The target is sucrase ferredoxin from Actinomycetes.

Target sequence: MPRCAVTARERGDQLFATAAPGERWLLVEHPGPWPRRAFEASPELTRVAERAVASGFRAVLIRRPGRSPAREVRSYAVVDARPGREGISWGTFTAEAELLDVPLALDPSFSDEPVHLVCAHGRHDTCCAVEGRPVAAALADAYPGRTWECSHVGGDRFSANLVLLPHGLYYGRLDPGAALEVAAAYRAGRVVPSLLRGRSVFAPAVQAAQHYARLESGNDGVDAFGPLGIEALDASTTRVRLEGATVTVRMGWSEPAVLTCAAGGPEVARVFSRVQ

Starting minibinder sequence: MKKEELKKLLDELVEEYELEKNGGSFYDYKDSSLGEVSLKKEDSDDDIWVSVLYQKGKVIVQSSGNGMTKTIESLEELREVFKDYYENYLKKYL

Backbone model:
């Protein structure tokens, strides 16, 4: 059993305010296998990822859940997760080099229909694969054509991890039932705060402030509490002005622990607390 | 102006230390601007990072793992912080 996700759960590691940054995404279908650095699967994919990153995109490999035979025609997607611009444009390719020329922008006929990315990148982290596959299977059964296994998206110690696009909602510690709950909530315009790591387009302090604003108000709207301004009061204390709330949070460090499988010893993670 | 100098320096540090930017660059909000860029070694988890926050001319550097937080006043000081972080912490992920 993977140690990182089990020990993080046993420690009670803070889940909220942990969504990795991701404002715009490039999704590339590659059935696998995925090497530890996903886009090193080929020289062409390496160049695709380099172009995407240089343009401010997060590049992620995707594949269909379950057994997938190699396909001649593969899918790619361009995602904009920025508030007020949320959308997904799909395309296809046969040769990976074609991706070097695709527009890194939404097509005028883009969709906002939800897409589910479930981390199942075993060469990066075993917990992601073991925990993620049952989650991906359940979501694929409930929502045909909307669910993909994806390469590493960060937060392995919180597996199973799910990203809901186009909003960039990161969820962790999911089992199949919880995954169905958060997917349904998203379609209803809501989040499930107890499982939400954050929204990838916002800074960590904003994610923390939104967590407390939701907890204190009961308002779990997906677009609730948009940030209006941020003020660093000191090196560890930030006042966040949100639509409908002002929340001050303090950044601190967790107790030392082995956080990742690659760690050479105890490390600390960023945590937030509420300041009144 | 100082924001643009910071962006240029971050690009230099990324190249010098073979890092990557982990997600967004600068977050601009309606009533204020806040820059935050996370830099990490490609193989590290999202819990192994250095973030640089820029707000109202102040630069706040935070690094996971070793739990450092510093407020700095010059770009040269930022290079020294990165050098120290790399030599004493990040290097083990190379």

Every structure here is predicted, and every verdict on binding is computed from those structures rather than measured.

## Candidate 1: D43Y/G67L

Binder loop residue D43 forms a salt bridge with target R37, and the backbone of G67, in strand 5, hydrogen-bonds to target W253. The candidate underperforms in silico, so the starting design remains the template. The binder shifts, Y43 only grazes the target, and L67 has no lasting contact. Losing both polar links may unseat the binder.

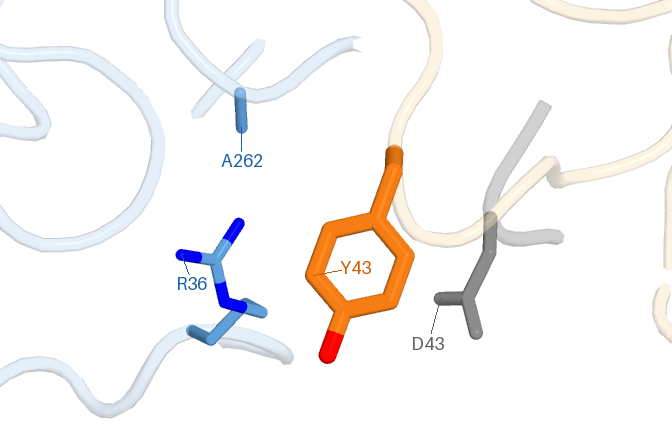
D43Y near target R36 and A262, with the old binder overlaid on the new pose (old side chain gray, new orange, target blue). Here and below, any dashes link polar atoms that lie close in one sampled model; the text goes by what most predictions agree on, which may be fewer bonds.

## Candidate 2: Y29F/Y93K

Binder loop residue Y29 lies against target residues P227 to I230, while Y93, in helix 2, hydrogen-bonds to target E267. The pair is predicted to be neutral and is not kept. F29 preserves the packing, suggesting that the hydroxyl is dispensable. K93 gains a salt bridge to E267 as binder K92 loses one, perhaps an even trade.

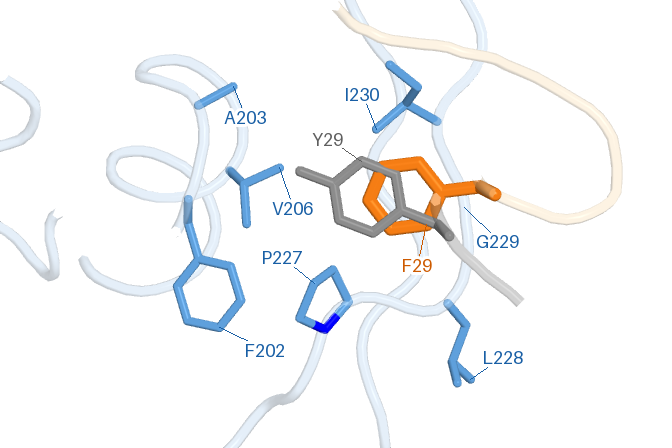
Y29F beside target F202, A203 and P227 to I230.

## Candidate 3: K21P/S63T

Binder K21, in a loop, has no stable partner, and S63, in strand 4, brushes target W253. Predicted affinity increases, and this candidate becomes the template. Binder P21 now rests on target V53, while T63 remains peripheral. Proline may add nonpolar contact and stiffen the loop, and threonine generally suits strands, but their contributions cannot be separated.

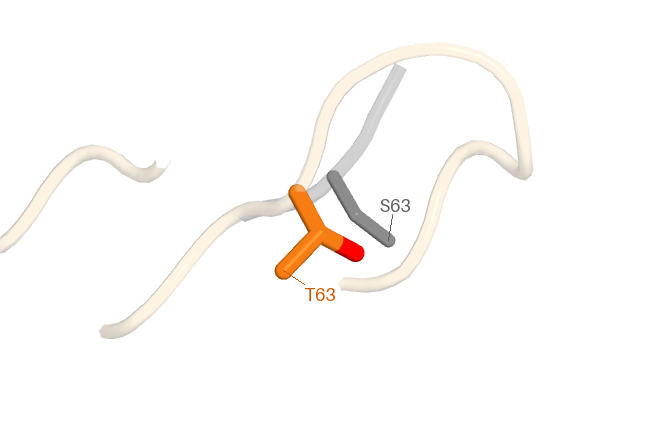
S63T, with no target residue near enough to draw.

## Candidate 4: E42K/T63S

Binder loop residue E42 lightly contacts target R36 and R37, as T63 does target W253. The edits are predicted to be deleterious and are dropped. K42 has no steady partner, S63 still skims W253, and the binder moves, drawing its Y27 off target F202 and A203. A positive charge near two arginines may contribute.

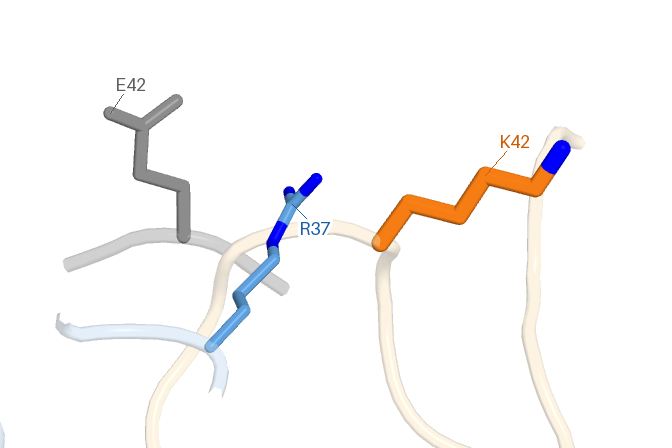
E42K near target R37, with the old binder overlaid on the new pose.

## Candidate 5: W49E/Q55K

In binder strand 3, W49 packs against target W253 and R270, while Q55 touches target E231 and hydrogen-bonds to the A232 backbone. Predicted affinity decreases sharply, and the template stands. The binder can no longer be placed reliably, so its new contacts are unknown. Exchanging a broad aromatic surface for a carboxylate is a plausible cause, though K55 may share the blame.

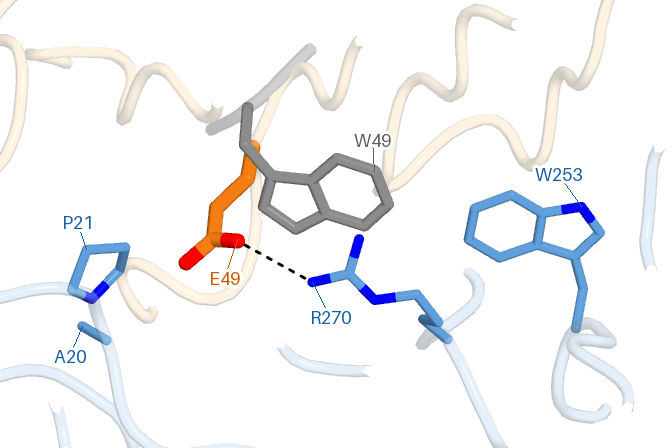
W49E with target A20, P21, W253 and R270.

## Candidate 6: Y27R/L53S

Y27, in binder strand 1, covers target V201, F202 and A203; L53, in strand 3, just reaches target I230 and A232. This candidate is expected to be a weaker binder and is set aside. R27 hydrogen-bonds to the V201 backbone but packs only against F202, and S53 loses touch. Both patches probably prefer a more hydrophobic partner.

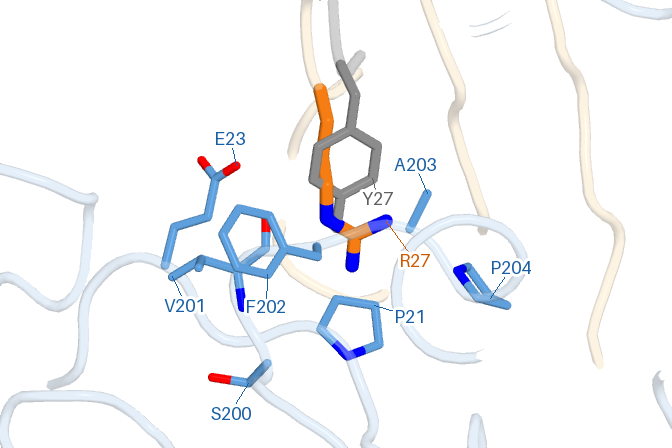
Y27R among target P21, E23 and S200 to P204.

## Candidate 7: D46S/T63W

Binder loop residue D46 hydrogen-bonds to the target G155 backbone and pairs with target R157, while T63 sits at the edge of target W253. The combination is predicted to be highly damaging, leaving the template unchanged. S46 merely grazes target E267, and W63 gains no packing despite its size. The missing carboxylate offers the simplest explanation, although the tryptophan may also cost something.

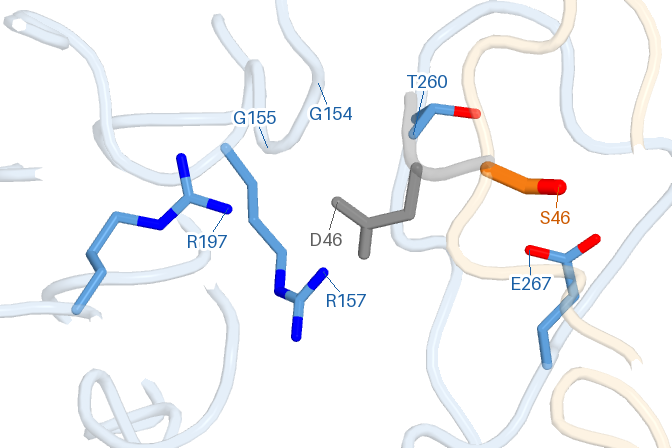
D46S with target G154, G155, R157 and E267.

## Candidate 8: E42K/D45P

Binder E42 borders target R36 and R37. In the same loop, D45 hydrogen-bonds to the backbone of target G155, D156 and R157 and touches T260. In silico, the candidate underperforms the template, which is retained. K42 presses against the like-charged R37, and P45 keeps only the T260 contact. Repulsion and lost hydrogen bonds could both matter.

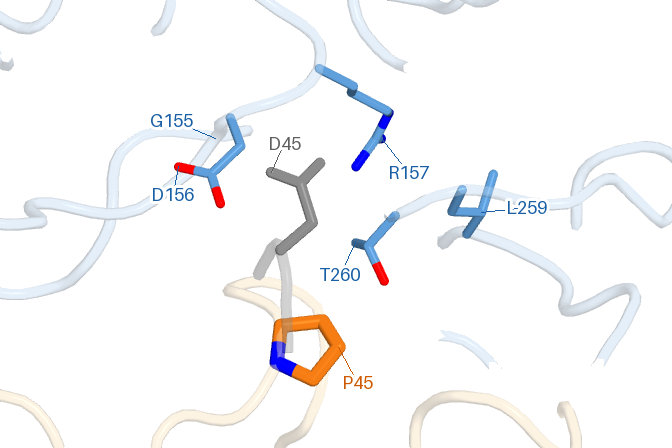
D45P beside target G155, D156, R157 and T260.

## Candidate 9: D46F/D47S

Binder D46 engages target G155 and R157, whereas its loop neighbour D47 makes only slight contact with target A20. Predicted affinity decreases, and neither edit is kept. F46 scarcely reaches target E267, S47 has no regular partner, and binder Y93 loses its hydrogen bond to E267. A phenyl ring seems a poor substitute for aspartate at this polar site.

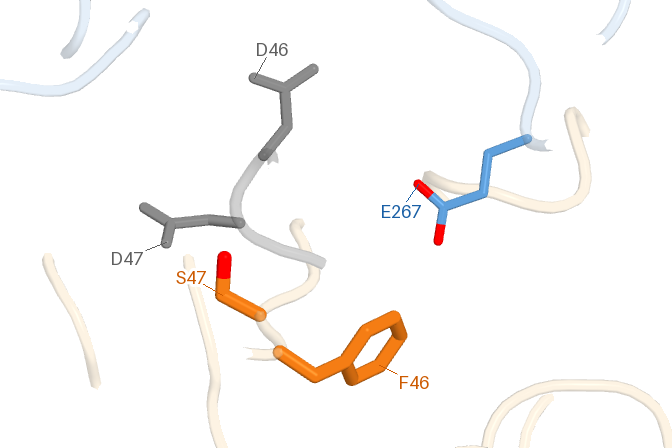
D46F/D47S near target E267, with the old binder overlaid on the new pose.

## Candidate 10: G24N/S33A

G24, in binder strand 1, skims target P21, and S33, in strand 2, has no persistent contact. Together the edits are predicted to be beneficial, and both enter the template. N24 still only skims P21, and A33 brushes target I230, so direct contacts hardly explain the gain. The effect may be indirect, since binder D47 recovers a salt bridge with target R157.

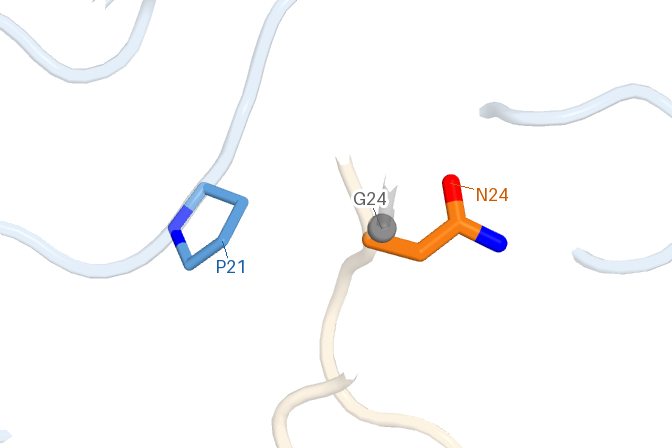
G24N beside target P21.

## Candidate 11: D45N/Q55R

Binder D45 now lies against target H152, near the like-charged D156. Binder Q55 contacts target E231 and hydrogen-bonds to the A232 backbone. A much weaker binder is expected, and the template holds. N45 moves to target T260, while R55 keeps the backbone bond and adds a salt bridge to E231. These seemingly helpful changes leave the result unexplained, although binder E20 does lose its salt bridge with target R37.

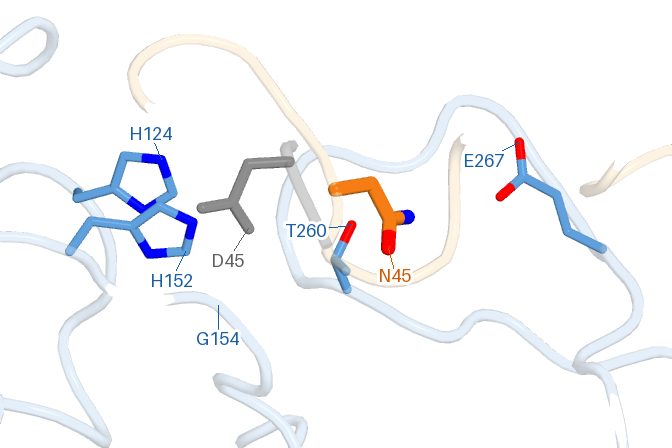
D45N among target H124, H152, G154 and T260.

## Candidate 12: D46P/I60L

Binder D46 nestles against target G154 and G155, hydrogen-bonding to the latter's backbone, and I60, in strand 4, touches target A235. The pair is predicted to be strongly deleterious and is discarded. L60 retains its contact, but P46 turns to target L259, and binder D47 loses its salt bridge to target R157. Proline probably disrupts the loop's polar fit.

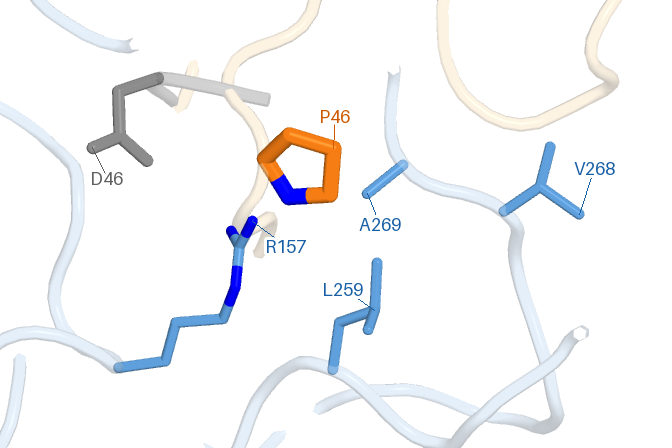
D46P near target R157, L259 and V268, with the old binder overlaid on the new pose.

## Candidate 13: D47H/G67L

Binder D47 pairs with target R157, and the binder's G67 backbone hydrogen-bonds to target W253. This candidate underperforms in silico and is not adopted. H47 rests on target A20 and L67 on target W253 and V268, while binder G65 loses its backbone bond to V268. The added packing apparently fails to repay the lost polar interactions.

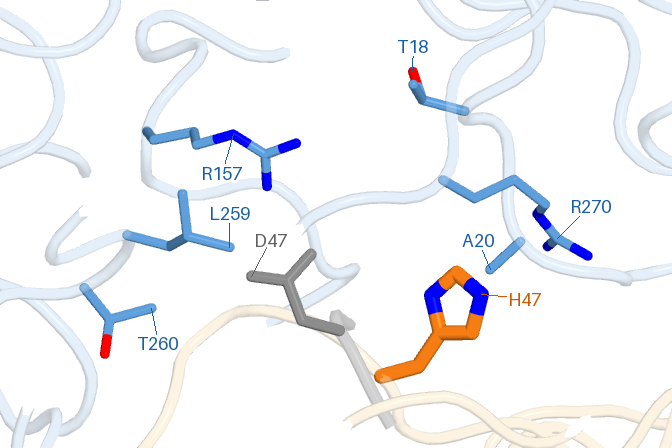
D47H with target A20, R157, L259 and R270.

## Candidate 14: L53Y/Q62R

Binder L53 contacts target A232, and Q62, in strand 4, lies across target M251 and W253. Predicted affinity decreases steeply, so the template stays. Y53 finds no stable contact, and R62 keeps M251 but trades W253 for a hydrogen bond to the target A235 backbone. Binder G65 also releases target V268, suggesting that the larger side chains disturb how the sheet sits.

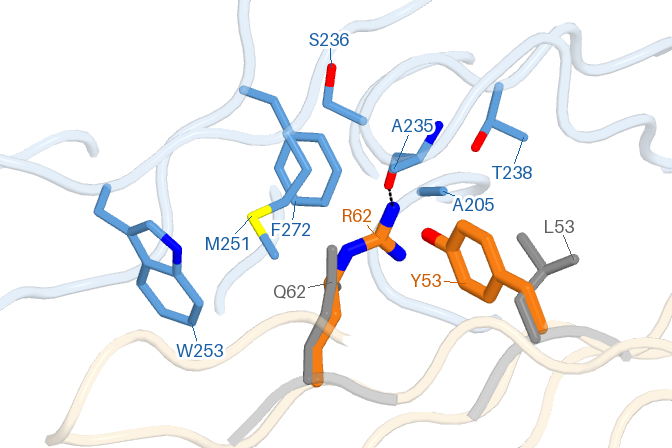
L53Y/Q62R with target A235, T238, M251 and W253.

## Candidate 15: D43I/L53F

In this template, binder D43 forms a salt bridge with target R36, and binder L53 meets target A232. The edits are predicted to be damaging and go no further. I43 bonds to R36 through its backbone and touches target A262, while F53 spreads over target I230, E231, A232 and T238. The lost charge pair may outweigh the wider contact, or the ring may fit poorly.

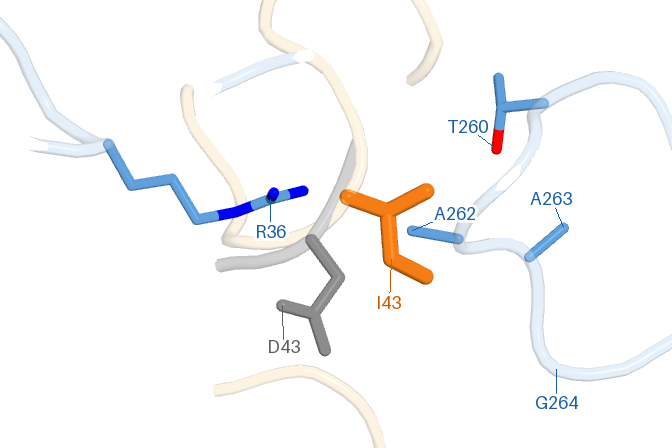
D43I near target R36, T260 and A262 to G264.

## Candidate 16: S25T/E36K

S25, in binder strand 1, touches target P21. E36, in strand 2, leans on target P204 and forms a salt bridge with target R270. The candidate is expected to bind more weakly, and the template remains. T25 preserves its contact, but K36 puts a positive charge beside R270, making the charge reversal the likelier cause.

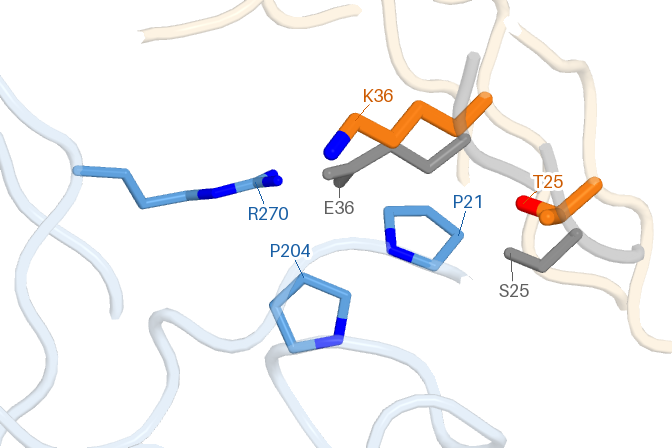
S25T/E36K with target P21, P204 and R270.

## Candidate 17: D45P/G65Y

Binder D45 abuts target H152, and G65, in another loop, shares a backbone-to-backbone hydrogen bond with target V268. The candidate underperforms by a wide margin in silico and is rejected. P45 contacts target T260, while Y65 loses the backbone bond and replaces binder Y89 in packing against target E267. Glycine may permit a turn that tyrosine cannot adopt, and proline may constrain its own loop.

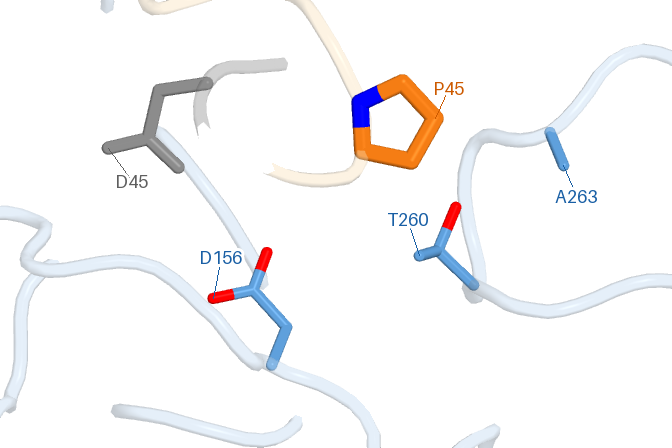
D45P near target D156, T260 and A263, with the old binder overlaid on the new pose.

## The resulting design

Candidate 10 is the best overall. It carries K21P/G24N/S33A/S63T and is expected to be a far stronger binder than the starting design, with a confidently predicted interface.

Final sequence: MKKEELKKLLDELVEEYELEPNGNSFYDYKDSALGEVSLKKEDSDDDIWVSVLYQKGKVIVQTSGNGMTKTIESLEELREVFKDYYENYLKKYL

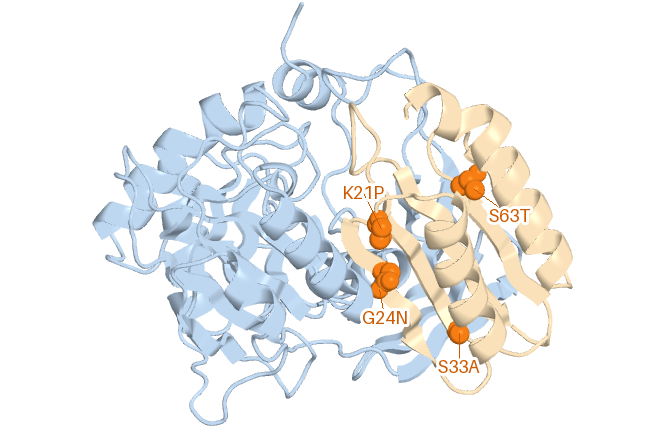
The final complex, with the target pale blue, the binder pale orange and side chains that differ from the start as orange spheres.

## What the predictions favor

Because every edit comes with a partner, preferences at single positions are inferences. The predicted gains come from modest edits at the margins that preserve the main contacts. Those contacts include aromatic binder residues: Y27 on target V201 to A203, tyrosine or phenylalanine at 29 against target P227, G229 and I230, and W49 on target W253 and R270.

Around them, the predictions favor acids facing the target's arginines, with binder E36 at R270, D43 at R36 and D47 at R157, and they favor aspartates at binder 45 and 46 beside the target loop around G155. They also favor leucine at binder 53, glutamines at 55 and 62, and glycines at 65 and 67, whose backbones bond to target V268 and W253.

In the binder, the predictions argue against positive charge at 27, 36, 42, 55 or 62, proline at 45 or 46, and added bulk at 53, 63, 65 or 67, even where such an edit makes a new contact.